# A helical minibinder against a bacterial effector binding domain

The starting design is an 83-residue helical minibinder. It lays its first helix across the effector binding domain of a transcription activator from *Glutamicibacter*, with supporting contacts from helices 2 and 4. No experimental measurements enter this account: structures and binding effects alike are computed.

Target: MSAEQFPEPVIEDHPLVHLALIRKTLGFDEIRAFYDASFPQLFAALQDSGRRLVGAPLGITYGTPGRLIDLAVALPLDAPLGSVQPVVGAILPAARTATLVVQGDYEQLAAAHAHLRQWVLEQGLNPAEVAWEQYLTQPEPDADPAQNLTKIGLVLAG

Starting binder: SRWIRRLAKSVITFNLAEFKESGDDVYDWAEDFLEDHPDRFSEEELEELREALEEAKKDGDNPDKLDFVMKKILRVLIEMVLE

Here is the predicted structure of the unmutated complex.
């Protein structure tokens, strides 16, 4: 009943955000390899582009998960990016989004996403089929997972 | 890297939970998973899991039997990520 393990969600109106993005439809057993390959390619493309980050990296899930997951990783940018495979210039459209910030290891994110979705439905709101995570703390080999901060969002249908 | 493995674990967990809730295709997928990864389970586990899937299908989406199977599959997916 209580949301004591997670902060109270908020509704935000996000402006359009330019992205460097890699997106792929893949199975559950392909997710780690996707991240291993994609994050270095995103940062290399950023460095080559002269664009600046305007926020932390994003993981984005599109649609309803099934046998395959429509998954992206992205970097938010100050300006549009020209596409160079596999990195594309894309956008996160302006949208109302329900959000919350999770403190702790990534183990909590599944529960946090479920909580956020339940909260949205209890508010009488309609989730769209876009959910994201923003990895606010930089991953360091000796970082304390308890200090990890992740912002999650569930885009709302207009 | 270690943080990517932890992140992948979380994304797998979230999406598998959503898939479990989304519909009937999850039973066929689970059967396919067991067939595709027999070396990740003992023979006893495979027999138990196949039986549980058969029972869940007969009971028309038995949440307890499906949950049991999906937890074992999640364990394997996490092991694969952490390797």
């Amino acid at each position: 009943m209580s949301a004591e393990q997670f902060p109270e969600p908020v509704i935000e109106d996000h402006p359009l955000v330019h992205l460097a993005l890699i997106r792929k439809t893949l199975g559950f057993d392909e997710i780690r390899a996707f991240y291993d390959a994609s994050f270095p390619q995103l940062f290399a493309a950023l460095q080559d582009s002269g664009r600046r980050l305007v926020g932390a990296p994003l993981g984005i899930t599109y649609g309803t998960p099934g046998r395959l997951i429509d998954l992206a990783v992205a970097l938010p940018l100050d300006a549009p990016l020209g596409s160079v495979q596999p990195v594309v210039g894309a956008i996160l459209p302006a949208a109302r989004t329900a959000t919350l910030v999770v403190q702790g290891d990534y183990e909590q994110l599944a529960a946090a996403h479920a909580h956020l979705r339940q909260w949205v439905l209890e508010q009488g709101l309609n989730p769209a089929e876009v959910a994201w995570e923003q990895y606010l703390t930089q991953p360091e080999p000796d970082a304390d997972p308890a200090q990890n901060l992740t912002k999650i969002g569930l885009v709302l249908a207009g | 890297s270690r943080w990517i493995r932890r992140l992948a674990k979380s994304v797998i967990t979230f999406n598998l939970a959503e898939f479990k809730e989304s519909g009937d295709d999850v039973y066929d997928w689970a059967e396919d998973f067991l067939e595709d990864h027999p070396d990740r389970f003992s023979e006893e586990e495979l027999e138990e899991l196949r039986e549980a899937l058969e029972e869940a299908k007969k009971d028309g989406d038995n949440p307890d039997k499906l949950d049991f199977v999906m937890k074992k599959i999640l364990r394997v997916l996490i092991e694969m990520v952490l390797e």

Near the beginning of helix 1, binder Trp3, Ile4 and Leu7 meet an aromatic patch that includes target Tyr35, Phe39 and Tyr135. At the other end, binder Asn15, Leu16 and Phe19 gather around target Phe28. Each variant is compared with the parent sequence, the best design up to that point.

## The aromatic patch and the middle of helix 1

The binder mutations Trp3→Leu and Val81→Gln leave predicted binding about the same. Leucine keeps the indole's contacts with target Phe39 and Pro139 and adds Tyr135, suggesting that a smaller nonpolar group can serve here. Binder residue 81 hydrogen-bonds to target Arg32 through the backbone, an interaction that glutamine preserves.

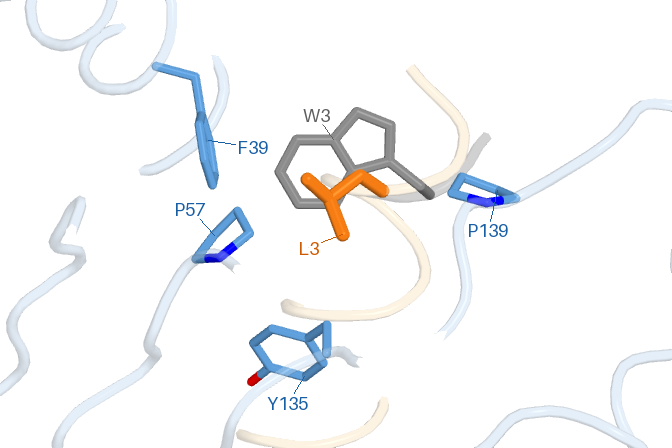
Binder Trp3→Leu near target Phe39, Tyr135 and Pro139, with the old binder laid onto the new pose, the old side chain gray, the new one orange and target residues blue. Throughout, dashed lines are the polar contacts of just the one model drawn; some don't hold up in repeat predictions, and the text doesn't count them.

A variant combining Ser10→Ala, Asn15→Gln and Trp29→Thr is strongly disfavored by the calculation. Alanine has no hydroxyl, so binder position 10 loses its hydrogen bond to the backbone of target Tyr106. Binder Gln15 gains a hydrogen bond to target Thr61 but leaves Pro65, and binder Thr29 cannot reach target Phe28. The penalty cannot be assigned to any one mutation.

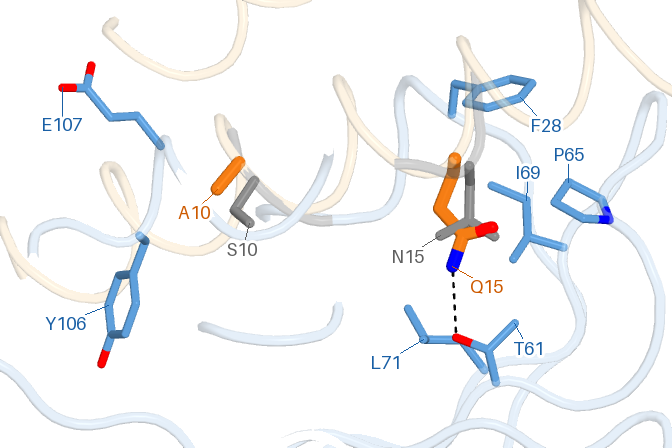
Binder Asn15→Gln and Ser10→Ala, with target Phe28, Thr61, Pro65, Ile69 and Tyr106.

## Helix 1 from target Asp105 to the Pro65 loop

With Arg6→Lys and Phe19→Leu, predicted binding is weaker. Binder Lys6 retains the salt bridge to target Asp105. At binder position 19, the ring spanned target Phe28, Gly66 and Arg67, whereas leucine reaches only Pro65 and Gly66. Lost packing may contribute, but so may the lysine.

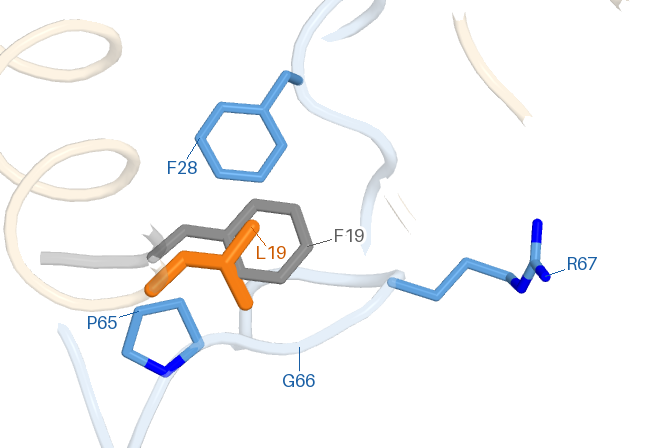
Binder Phe19→Leu beside target Phe28, Pro65, Gly66 and Arg67.

Arg6→Lys together with Phe14→Thr and Phe19→Ala also scores below the parent sequence. The salt bridge survives again, while binder Ala19 gives up target Phe28 and Arg67. Binder Thr14 still touches target Ala110 and His113, although threonine offers less nonpolar surface than phenylalanine and is less suited to a helix.

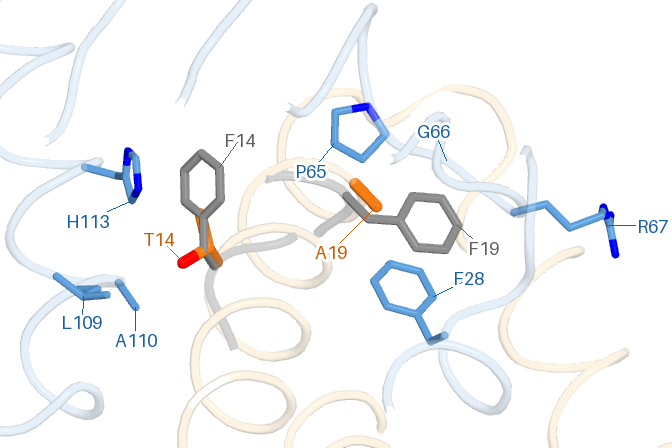
Binder Phe19→Ala and Phe14→Thr, with target Phe28, Arg67, Ala110 and His113.

The pair Thr13→His and His37→Val is expected to reduce affinity. Binder Thr13 rested against target Ala110, but the larger imidazole only grazes Ala110 and Glu107, perhaps because it fits this spot poorly. In a binder loop, valine at 37 loses a marginal contact with target Asp29.

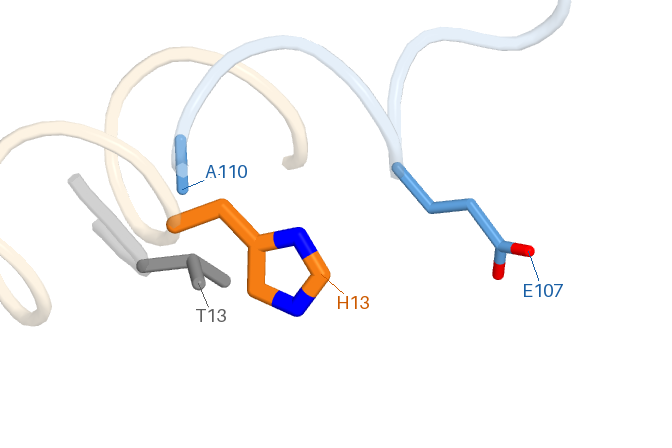
Binder Thr13→His near target Glu107 and Ala110.

Ser10→Thr, Phe19→Gly and Glu83→Leu are predicted to impair binding severely. The model cannot place this variant reliably, so its contacts are unknown. Threonine adds a branch where serine lay against target Tyr106, and glycine removes a packing side chain while tending to loosen helices. Either could matter; binder Glu83 had only brushed target Arg32.

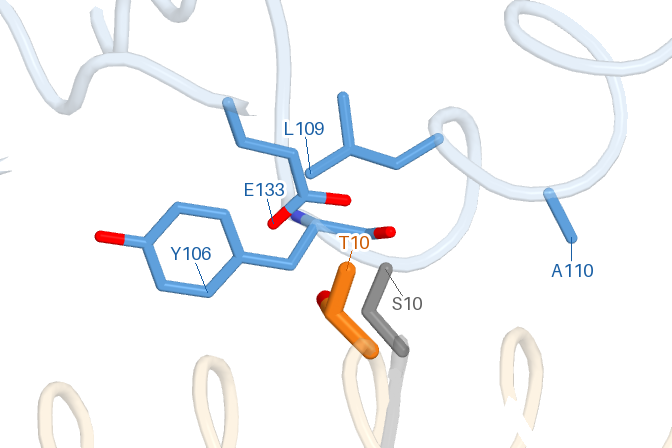
Binder Ser10→Thr near target Tyr106, Leu109, Ala110 and Glu133, with the variant laid onto the earlier design's pose.

## Packing near target Phe28 and Tyr35

Asn15→Thr with Val81→Leu scores about level with the parent sequence. Binder Thr15 keeps target Pro65 and Ile69 and loses Phe28, with no evident net cost. Binder Leu81 maintains both the packing and the backbone hydrogen bond to target Arg32.

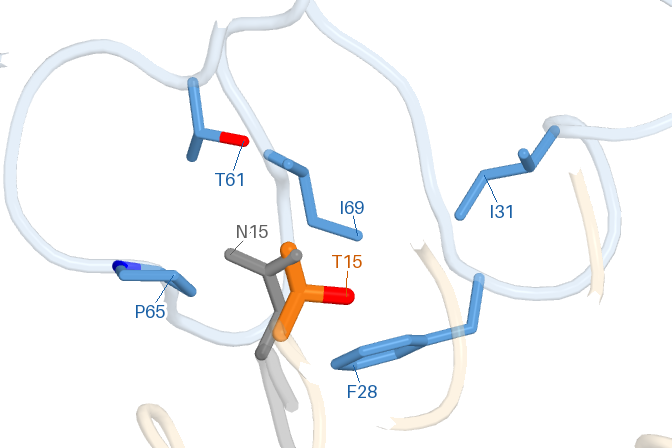
Binder Asn15→Thr among target Phe28, Pro65 and Ile69.

Little change in affinity is expected from Leu7→Met, Glu18→Asp and Val81→Leu. The flexible methionine stays among target Tyr35, Phe39 and Tyr135, exchanging Tyr106 for Val73. Binder Asp18 still meets target Pro65, and Leu81 behaves as before. Binder Arg6 and Lys9 lose their salt bridges to target Asp105 and Glu107, which hints that these pairs are dispensable.

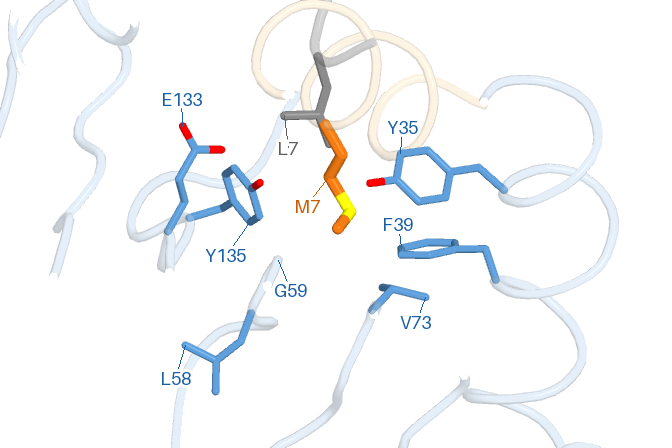
Binder Leu7→Met with target Tyr35, Phe39, Val73 and Tyr135.

The calculation is essentially indifferent to Phe19→Leu combined with Trp29→Phe. Here binder Leu19 does reach target Phe28, as well as Pro65 and Gly66, and binder Phe29 keeps an aromatic ring against target Phe28 and Arg67. Phenylalanine at 19 is therefore replaceable in at least one setting.

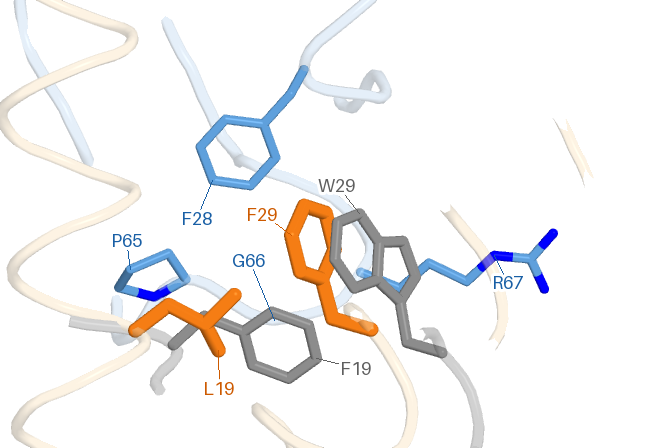
Binder Phe19→Leu and Trp29→Phe around target Phe28, Pro65, Gly66 and Arg67.

When Phe19→Leu accompanies Ile4→Met and Glu83→Gln, predicted binding is much weaker. Binder Met4 keeps target Tyr35 and trades Asp36 for Phe39. Binder Leu19 touches target Phe28 and Gly66 but not Arg67, and binder Gln83 makes no lasting contact. These modest shifts do not explain so large a drop.

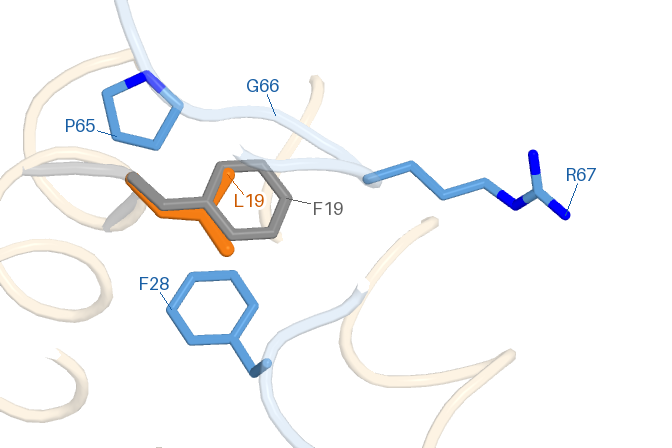
Binder Phe19→Leu against target Phe28 and Gly66, with Pro65 and Arg67 nearby.

## Target Arg32 and the two ends of helix 1

Arg5→His with Asn15→Gln is predicted to improve binding, and this variant becomes the parent sequence. Binder Arg5 held a positive charge close to target Arg32; the mostly neutral histidine hydrogen-bonds to it instead, plausibly relieving repulsion. The longer binder Gln15 adds target Thr61 while keeping Phe28, Pro65 and Ile69. Glutamine also appeared in a strongly disfavored variant, so it is no guarantee of a gain. Binder Ser10 loses its hydrogen bond to target Tyr106, suggesting that this bond is not essential.

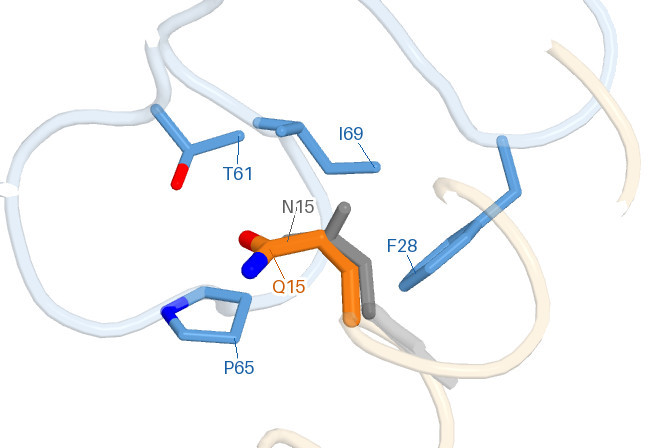
Binder Asn15→Gln with target Phe28, Thr61, Pro65 and Ile69.

Adding Leu7→Phe and Glu83→Arg makes no clear difference to predicted binding. The ring retains target Tyr35, Phe39 and Tyr135 and extends to Pro57, Leu58 and Gly59. Meanwhile, binder His5 and Ala8 lose packing against target Arg32, which may offset the gain. Binder residue 83 stays peripheral despite its reversed charge.

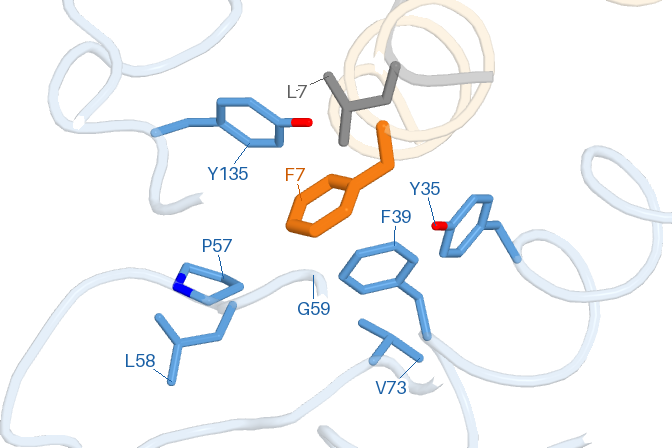
Binder Leu7→Phe among target Tyr35, Phe39, Pro57, Leu58, Gly59 and Tyr135.

A variant carrying Arg2→Lys, Thr13→Ala and Lys65→Pro scores much like the parent sequence. Binder Lys2 only skims target Pro141 and Ala143, and binder position 65 has no steady contact in either form. Binder Ala13 packs against target Tyr106 in place of Ala110. Together with the histidine result, this suggests that position 13 suits a small side chain.

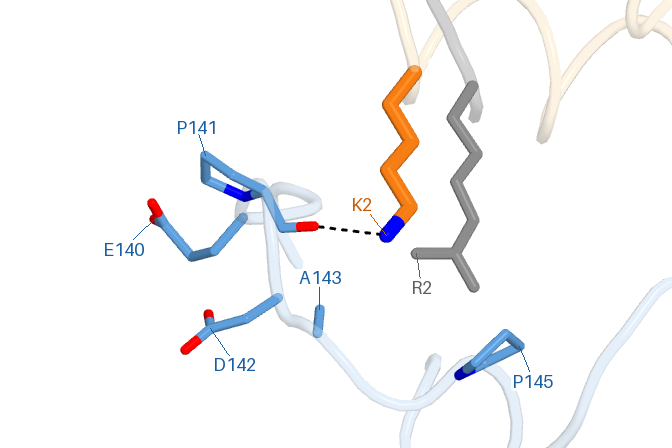
Binder Arg2→Lys near target Pro141 and Ala143.

## The surfaces around target Tyr106 and Arg67

The calculation favors Arg6→Glu, Leu7→Ala and Asp25→Glu, and all three are carried into the parent sequence. Binder Glu6 gives up the salt bridge to target Asp105, hydrogen-bonds to the backbone of Tyr106, and packs against Tyr106 and Pro145. A carboxylate can accept a hydrogen bond from a backbone amide, which arginine's side chain cannot. Binder Ala7 keeps target Tyr35 and Tyr135 but loses Phe39, while binder Trp3 gains target Tyr135 and Gln138, perhaps because the helix settles differently. Binder Glu25 lies against target Arg67 as aspartate did. The individual contributions remain unresolved.

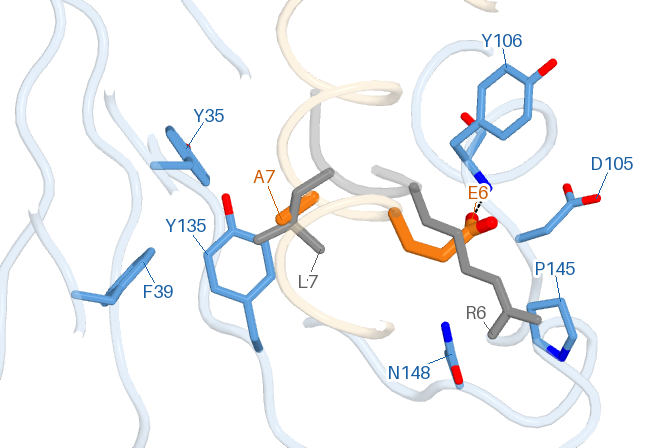
Binder Arg6→Glu and Leu7→Ala, with target Tyr35, Asp105, Tyr106, Tyr135 and Pro145.

Glu6→Lys, Phe14→Thr and Trp29→Thr are expected to reduce affinity sharply. Binder Lys6 still touches target Tyr106 but loses the backbone hydrogen bond and the Pro145 contact. Binder Thr14 keeps target Ala110 and His113 with a smaller surface, and binder Thr29 leaves target Phe28 and scarcely reaches Arg67. Binder Ser10 also loses a hydrogen bond that it makes to target Glu133 in the parent sequence.

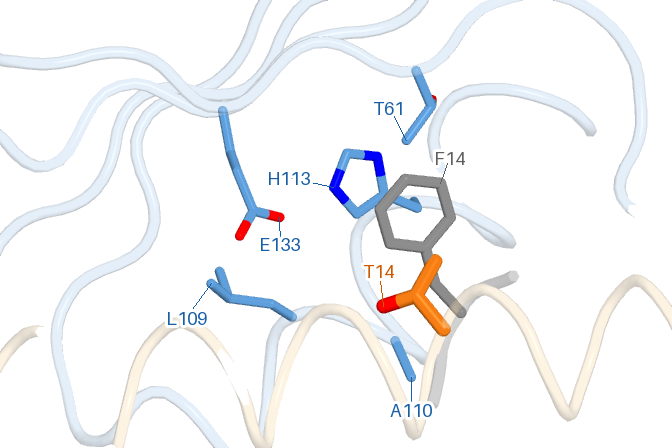
Binder Phe14→Thr near target Leu109, Ala110 and His113.

With Glu18→Leu, Trp29→Thr and Pro38→Ala, predicted binding is nearly unchanged. Binder Leu18 replaces a salt bridge to target Arg117 with packing against it and keeps Pro65. Binder residue 38 has no steady contact either way. Binder Thr29 again loses target Phe28, so that loss alone seems insufficient to explain the earlier large penalties.

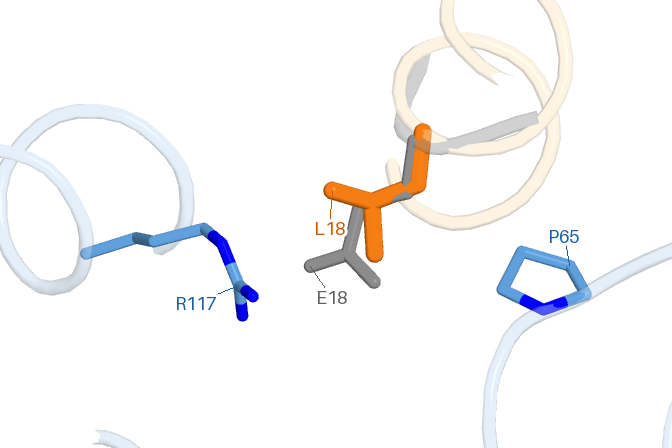
Binder Glu18→Leu beside target Pro65 and Arg117.

## What this target wants from a binder

The best design carries Arg5→His, Arg6→Glu, Leu7→Ala, Asn15→Gln and Asp25→Glu. It scores above the starting design, and its interface is predicted with confidence.

Final binder: SRWIHEAAKSVITFQLAEFKESGDEVYDWAEDFLEDHPDRFSEEELEELREALEEAKKDGDNPDKLDFVMKKILRVLIEMVLE

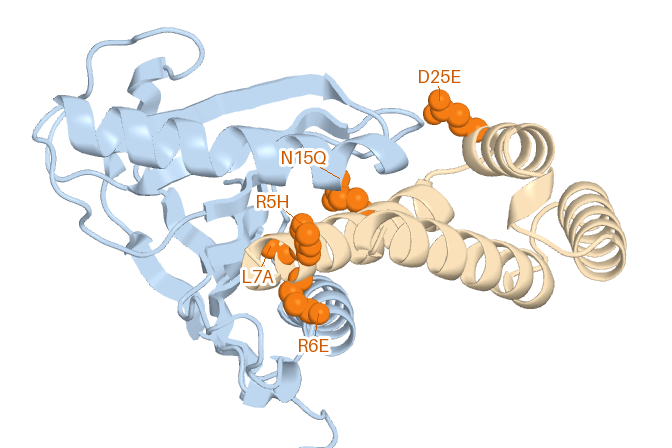
The final complex, with the target pale blue, the binder pale orange and side chains that differ from the start shown as orange spheres.

The predictions favor a largely nonpolar face on helix 1. Binder Trp3, Ile4 and Ala7 cover target Tyr35, Phe39 and Tyr135, with position 7 accepting nonpolar residues from alanine to phenylalanine. Binder Val11 and Ile12, which were never varied, pack against target Ile31. Binder Phe14 meets target Ala110 and His113, while Gln15, Leu16, Phe19 and Trp29 surround target Phe28. Aromatic rings are the safer choice at 19 and 29, although smaller residues are sometimes tolerated.

Among polar contacts, the favored combinations place histidine at binder position 5 beside target Arg32 and glutamate at 6 beside the backbone of target Tyr106. They retain serine at 10 and a small residue at 13. Binder positions 18 and 81 appear permissive.

The calculations argue against lysine at binder position 6, alanine or threonine at 10, histidine at 13, threonine at 14, and alanine or glycine at 19. Each appears only in disfavored variants, though always alongside other mutations.